Tuning an antibody against an XRE family regulator

The target is an XRE family transcriptional regulator from Cytophagales, or possibly one domain of it.

Target sequence: MTQQQFMDFFQDVLISVYANIRDLREKQGFADPEEQDYLRGRLVSYEEILELFRMSARDTGINSRELGL

The binder, an antibody Fv, starts as: VH: QVQLVQSGAEVKKPGSSVKVSCKASGYTFHLHFTSWVRQAPGQGLEYLGYILIKKGITNYNEKFKGRVTITADKSTSTAYMELSSLRSEDTAVYYCAREDFPWGEPGGLDVWGQGTMVTVSS VL: DVVMTQSPLSLPVTLGQPASISCRSSQSLQTSLGGDELNWFQQRPGQSPRRLIYKASNRDSGVPDRFSGSGSGTDFTLKISRVEAEDVGVYYCMQDLYSPWTFGQGTKLEIK

Here is the predicted structure of the unmutated complex.
């Protein structure tokens, strides 16, 4: 696996993650109060996972902006 | 060079449709959200919607009640915005813009096209 | 729709003096992790808009450091520490958290 293949793979996954986050935020605009807690929980989970990647990038000396984080 | 180049100015009659093109170069087009924004003469900016080819996603401002359609062609790296049932109030400069990914989180609108003037008059 | 309200709408400024533009949203723009989804754009006469600030306070690449953004939740401010002639134009805030994305009315900055 080349570095370019890994970067293409990683960025492809990352845009899918951001697209999912937008979808969840849009659903919050019309969801019932009960469903709001579910949607918020999913959003927090996505954001926590992104933060884990950012922290790991920092700890290993990788610029997170170069990865799209 | 990252660039968005739009099609030329158009003059249209009320009730007709217009389709504006936006050709992207210098980046991986299908991995970016591409947005459309308009500006009536002497007025502010108004968001129309976006497209992301990778996920097959479009989103539209409900204000236009299905009059706006945003599409894209991956093979030519070109986005399109079509506005139907034109009214005089649709006279505006129409811009395409991309979001700041993958070099940062999507959002913002970091690169803009030069704009396409659409004039609707009888 | 989230309403974005800018003040002032017209801002005459003496060269070299500071300028401040306010933007208020009808709903909080803060995400679950505390970030704010607010952007500032500059539109010089006859040009396309240019992004200055993203996420309320992050200056875009190539934007002079005399521009700064601050605020959170519903109240945001764009400041220019010393206005230069090239800063003439209209400034817009935009929220990108809730669909549809919405802009403020614009603030026209002029040299008096």
């Amino acid at each position: 696996m080349t570095q370019q293949q890994f970067m293409d793979f990683f960025q492809d996954v990352l845009i899918s993650v951001y697209a999912n986050i937008r979808d969840l935020r849009e659903k919050q605009g019309f969801a019932d109060p009960e469903e709001q807690d579910y949607l918020r929980g999913r959003l927090v989970s996505y954001e926590e996972i992104l933060e884990l990647f950012r922290m790991s990038a920092r700890d290993t000396g990788i610029n997170s902006r170069e990865l799209g984080l | 060079q990252v660039q968005l180049v739009q099609s030329g100015a158009e003059v249209k009659k009320p009730g007709s449709s217009v389709k504006v093109s936006c050709k992207a170069s210098g980046y991986t087009f299908h991995l970016h959200f591409t947005s459309w924004v308009r500006q009536a003469p002497g007025q502010g900016l108004e968001y129309l919607g976006y497209i992301l080819i990778k996920k097959g996603i479009t989103n539209y401002n409900e204000k236009f009640k299905g009059r706006v359609t945003i599409t894209a062609d991956k093979s030519t790296s070109t986005a399109y915005m079509e506005l139907s049932s034109l009214r005089s109030e649709d006279t505006a400069v129409y811009y395409c813009a991309r979001e700041d990914f993958p070099w940062g989180e999507p959002g913002g609108l970091d690169v803009w096209g030069q704009g396409t003037m659409v004039t609707v008059s009888s | 729709d989230v309403v974005m309200t800018q003040s002032p709408l017209s801002l005459p400024v003496t060269l070299g003096q500071p300028a401040s533009i306010s933007c208020r949203s009808s709903q909080s723009l803060q995400t679950s992790l505390g970030g704010d989804e607010l952007n500032w754009f500059q539109q010089r006469p006859g040009q396309s808009p240019r992004r200055l600030i993203y996420k309320a306070s992050n200056r875009d690449s190539g934007v002079p450091d005399r521009f700064s953004g601050s605020g959170s939740g519903t109240d945001f401010t764009l400041k220019i520490s010393r206005v230069e002639a090239e800063d003439v134009g209209v400034y817009y805030c935009m929220q990108d958290l809730y669909s549809p994305w919405t802009f403020g009315q614009g603030t026209k900055l002029e040299i008096k």

The site is mostly helical. It mixes hydrophobic residues (L14, I15, Y18) with arginines (R22, R25, R54, R65) and acidic residues (D12, E26, E47), and ends in a loop at G68 and L69.

Binder residues are marked HC (heavy chain) or LC (light chain) and numbered sequentially along each chain; unmarked residues are the target's. Each round mutates the template, the best design so far. All structures and binding effects here come from computational prediction rather than laboratory measurement.

1. HC F33Q + HC P102T replaces a ring lying against I15, A19 and R22, and a proline that touches Q11 and hydrogen-bonds to G68, backbone to backbone. Against the starting template, the pair is predicted to make a far poorer binder. No reliable pose emerges, and neither mutation can be singled out.

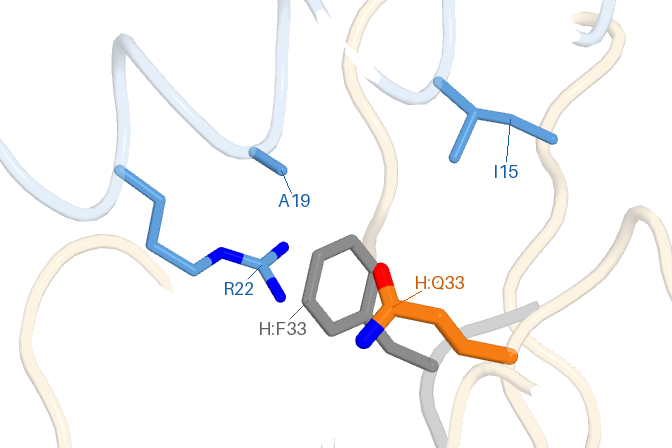
HC F33Q beside I15, A19 and R22, with the old side chain gray, the new one orange and target residues blue. These views use one predicted model apiece and draw its polar contacts as dashes; the text counts only contacts that most of the models share.

2. HC E99Q + LC L33K changes R22's salt-bridge partner and a leucine resting on E47. Predicted affinity worsens sharply. The binder cannot be placed with confidence, so the lost charge pairing is only a plausible cause.

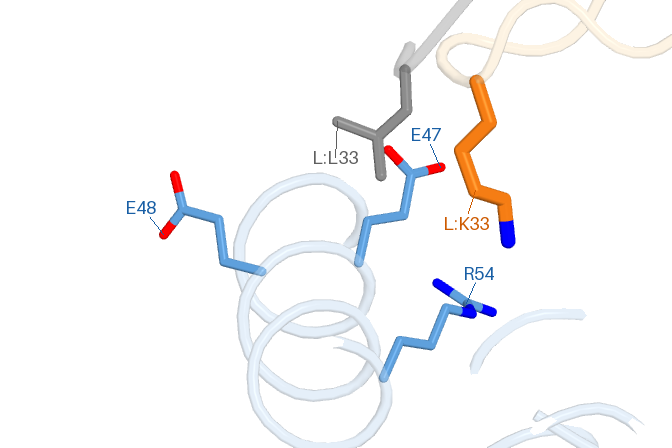
LC L33K with E47, E48 and R54.

3. HC F33E, alone, swaps the CDR-H1 ring over I15, A19 and R22 for an acid. The computed binding call is a large loss. There is no trustworthy pose, but a carboxylate probably suits this partly hydrophobic patch badly, even with R22 nearby.

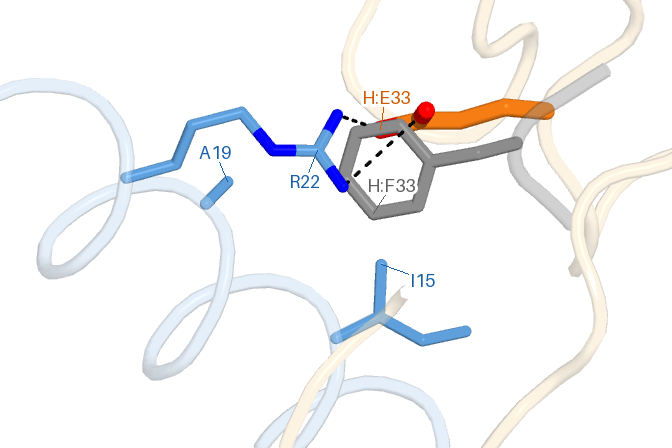
HC F33E with I15, A19 and R22.

4. HC W103A + LC L97Y trims a tryptophan that grazes R65 and G68 and enlarges a leucine against R25. The bottom line is improved predicted binding, and this becomes the template. The backbones of HC A103 and HC G104 now hydrogen-bond to R65, while LC Y97 keeps R25 and hydrogen-bonds to Q28. Less bulk may let CDR-H3 settle closer, though either mutation could be responsible.

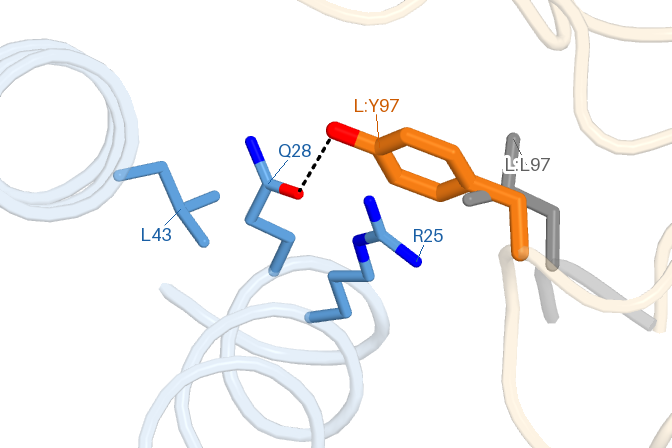
LC L97Y with R25, Q28 and L43.

5. HC F33W enlarges the ring that now touches I15 and R22. Put simply, the binder is predicted to stick more tightly, and the mutation joins the template. Tryptophan keeps both contacts and reaches Y18, suggesting that its broader face fills this patch better.

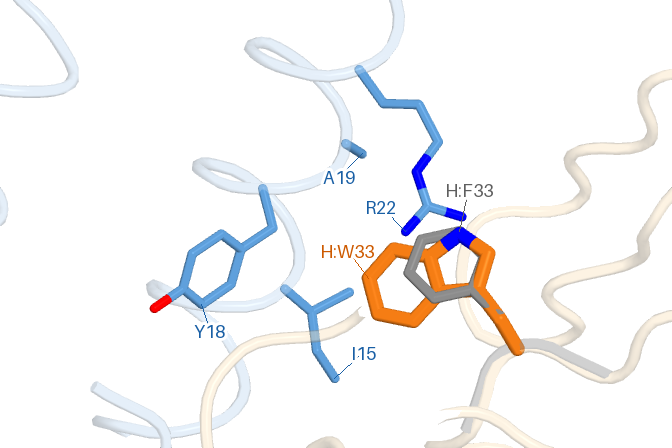
HC F33W with I15, Y18, A19 and R22.

6. HC W33P + HC P106G replaces that tryptophan, on I15, Y18 and R22, and a CDR-H3 proline on Y18. Modelled affinity falls, so the template stands. HC P33 only brushes Y18, HC G106 has no lasting contact, and CDR-H3 loses backbone bonds to G68 and R65. Thinner packing around Y18 and a looser loop may both contribute.

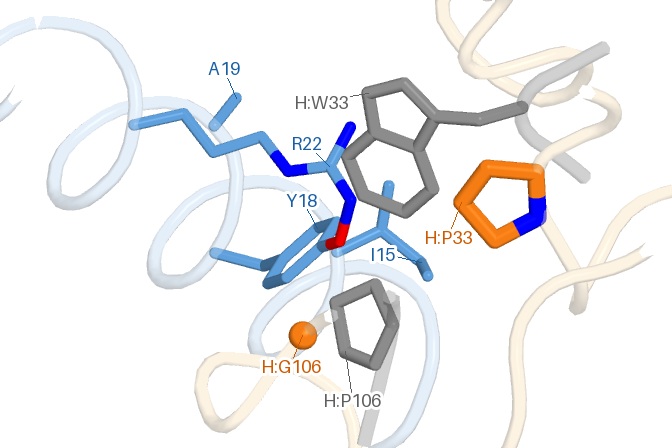
HC W33P + HC P106G with I15, Y18, A19 and R22.

7. LC D36N neutralizes a CDR-L1 aspartate with no regular target partner. Predicted binding is about the same as the template's, and the mutation is not kept. Asparagine also stays out of contact, which probably explains why this charge matters little.

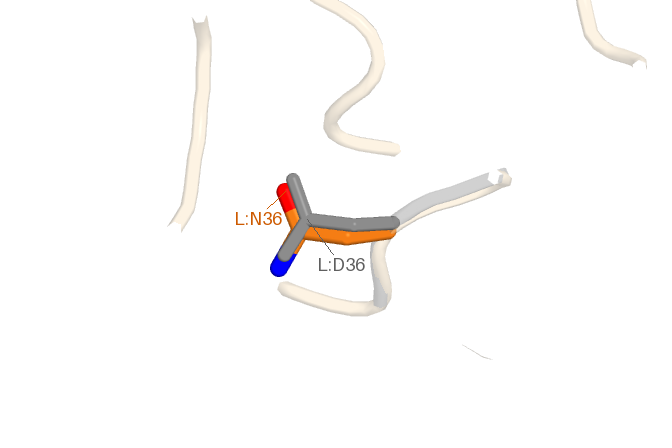
LC D36N, with no target residue near enough to draw.

8. HC L31V + HC F101Y shortens a leucine that skims Q11 and I15, and adds a hydroxyl to the ring nestled among Q11, L14, I15, Y18 and G68. Computed affinity worsens. HC V31 packs against I15, but HC Y101 retains only Y18, and CDR-H3 backbone bonds to R65 and G68 disappear. The hydroxyl may fit this largely nonpolar pocket poorly, though it is not tested alone.

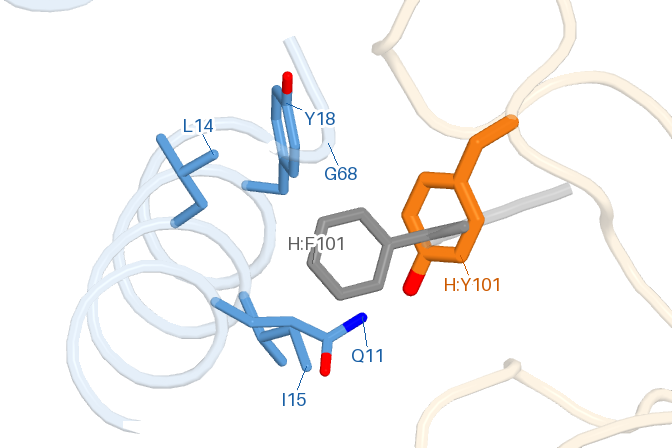
HC F101Y with Q11, L14, I15, Y18 and G68.

9. HC P106A changes only the proline against Y18. The predicted call is a large loss. Alanine merely grazes R65, HC F101 leaves Q11 and L14, and HC A103 loses its R65 bond. These wider effects suggest that proline's rigid ring shapes the loop as well as touching the target.

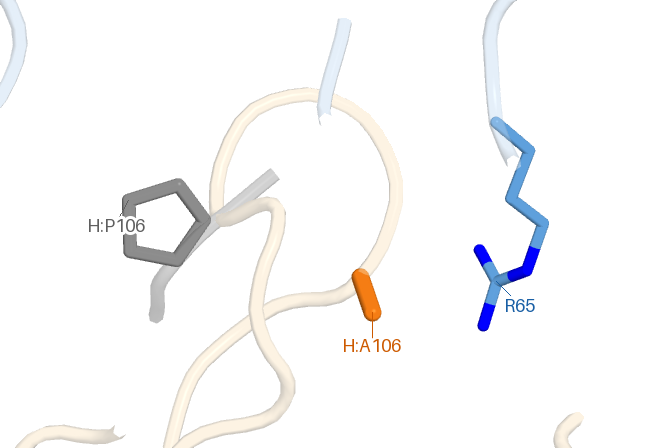
HC P106A near R65, with the old binder overlaid on the new pose.

10. LC S32L + LC E37I replaces a serine that touches V44 and hydrogen-bonds to E47, and a glutamate salt-bridged to R25. The upshot is poorer predicted binding. LC L32 lies against R40 and V44 without bonding to E47, and LC I37 finds no stable partner. The new packing apparently cannot repay the lost polar interactions.

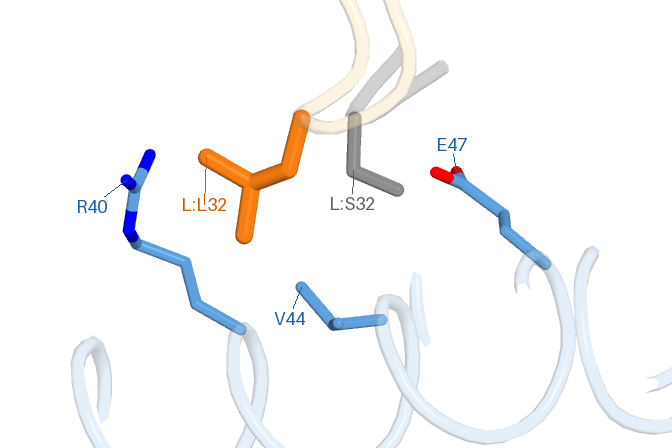
LC S32L with R40, V44 and E47.

11. HC W33Y + HC P106G revisits the tryptophan on I15, Y18 and R22 and the proline on Y18. In short, the binder is expected to stick far less tightly. HC Y33 holds only R22, HC G106 is out of steady contact, and HC F101 loses L14 and Y18. The drop exceeds that of round 6, which shares the glycine, so simply being aromatic seems insufficient at HC position 33.

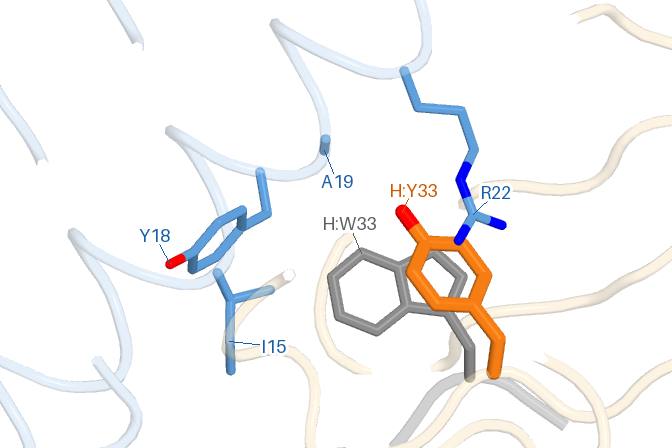
HC W33Y with I15, Y18, A19 and R22.

12. HC D100K + HC E105W changes two acids: the first pairs with R65, while the second pairs with R54 and touches Y18 and L69. Modelled affinity falls steeply. HC K100 has no consistent contact, and HC W105 leans on R54 and L69. Both salt bridges are gone, a likely cost beside these arginines.

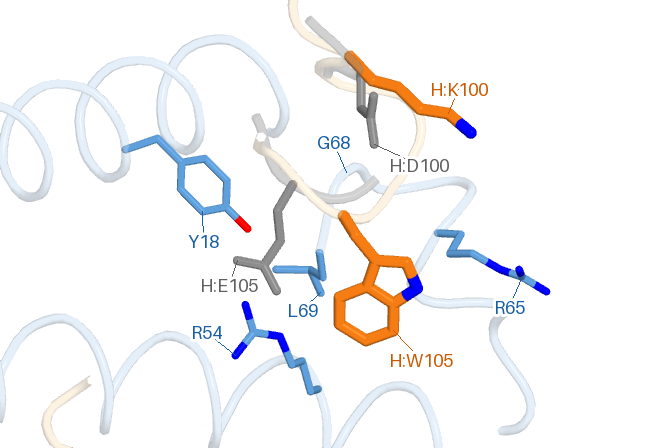
HC D100K + HC E105W with Y18, R54, R65, G68 and L69.

13. HC P106K + LC S32H replaces the proline on Y18 and the serine that meets V44 and bonds to E47. Against the template, the prediction is a much poorer binder. HC K106 puts positive charge against R65, while LC H32 keeps only V44. Repulsion, a disturbed CDR-H3 and the missing E47 bonds could all contribute.

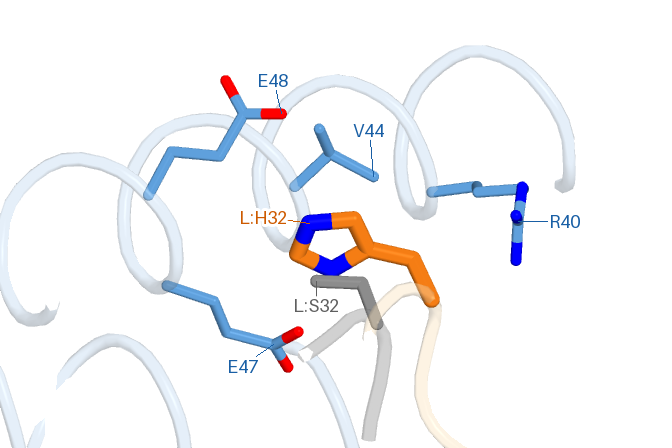
LC S32H with R40, V44, E47 and E48.

14. LC L33F + LC Y98Q changes a leucine on E47 and a tyrosine on Q28 and G29. Predicted affinity improves, and both enter the template. LC F33 spans E47, E48 and E51, probably along their side-chain carbons. LC Q98 packs against R25 and hydrogen-bonds to its backbone, although LC Y97 loses its Q28 bond. Either new residue could explain the gain.

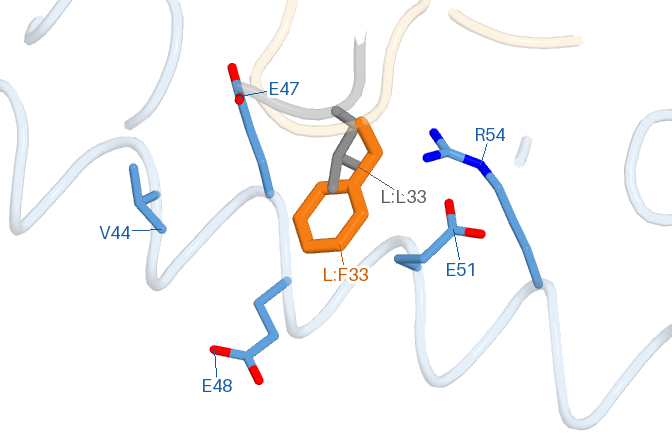
LC L33F with V44, E47, E48, E51 and R54.

15. HC E99M + LC F33Y alters the glutamate paired with R22 and the ring across E47, E48 and E51. The computed call is a large loss. HC M99 hardly reaches R22, HC W33 loses that arginine too, and LC Y33 retains only E47. As in round 2, the salt bridge looks important, but both rounds also change LC position 33.

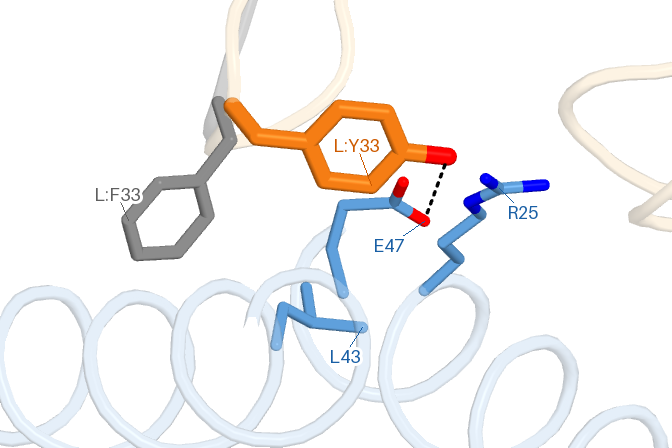
LC F33Y with R25, L43 and E47, the old binder overlaid on the new pose.

16. HC G104S + LC Y97E replaces a glycine whose backbone bonds to that of R65, and the tyrosine against R25. The bottom line is much poorer predicted binding. HC S104 and HC A103 both lose their R65 bonds, and LC E97 scarcely meets R25 despite the opposite charge. The loop may need glycine's compactness or flexibility, and R25 may prefer a packing partner here.

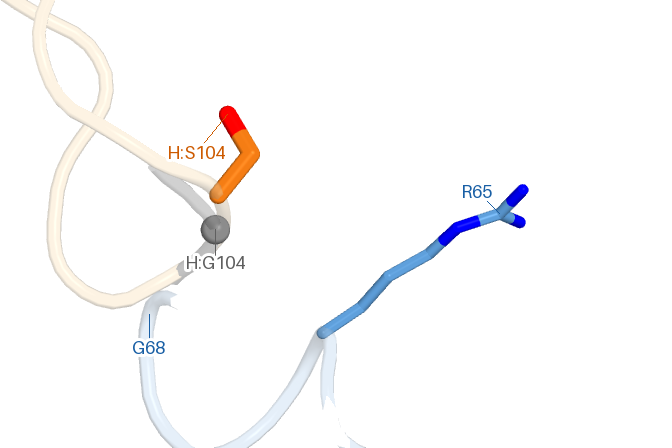
HC G104S with R65 and G68.

17. HC A103W + HC E105N restores tryptophan where alanine's backbone bonds to R65, and replaces the glutamate that pairs with R54 and touches L69. Put simply, the binder is predicted to hold on far more weakly. HC W103 lies against M7 and Q11 instead, and HC N105 only brushes R65. Losing the backbone bond and salt bridge probably outweighs the new packing.

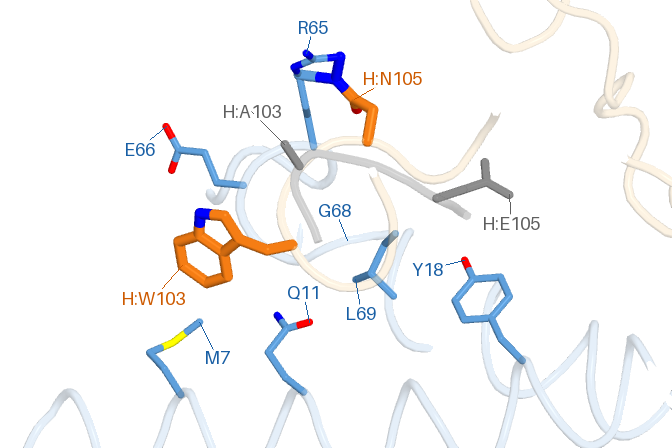
HC A103W + HC E105N with M7, Q11, R65, L69 and nearby target residues.

The best design is the round 14 template, carrying HC F33W + HC W103A + LC L33F + LC L97Y + LC Y98Q. It is predicted to bind far better than the start, with a confidently modelled interface.

Final sequence: VH: QVQLVQSGAEVKKPGSSVKVSCKASGYTFHLHWTSWVRQAPGQGLEYLGYILIKKGITNYNEKFKGRVTITADKSTSTAYMELSSLRSEDTAVYYCAREDFPAGEPGGLDVWGQGTMVTVSS VL: DVVMTQSPLSLPVTLGQPASISCRSSQSLQTSFGGDELNWFQQRPGQSPRRLIYKASNRDSGVPDRFSGSGSGTDFTLKISRVEAEDVGVYYCMQDYQSPWTFGQGTKLEIK

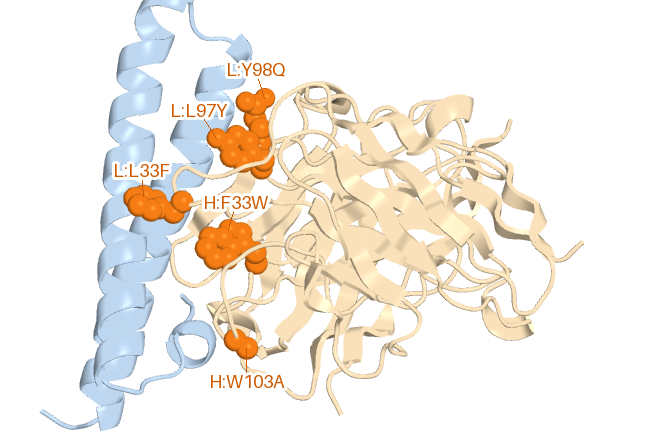
The final complex, with the target pale blue, the binder pale orange and the mutated side chains as orange spheres.

So what does this target want? The predictions favor a hydrophobic center: HC W33 against I15 and R22, HC F101 among L14, I15 and Y18, and a rigid HC P106 on Y18. The tryptophan and proline have the clearest support, because single mutations test them. Small residues at HC A103 and HC G104 appear to let the loop's backbone reach R65.

Around that center, the favored design meets each arginine with an acid: HC E99 for R22, HC D100 for R65, HC E105 for R54 and LC E37 for R25. The light chain adds a small hydrogen-bonding side chain, LC S32, at E47, a nonpolar ring, LC F33, across the glutamates, and LC Y97 and LC Q98 against R25. These preferences are less certain, since they come from paired mutations.

The predictions argue against giving up those salt bridges, placing positive charge beside R65, adding polarity to the central rings, or crowding or loosening CDR-H3.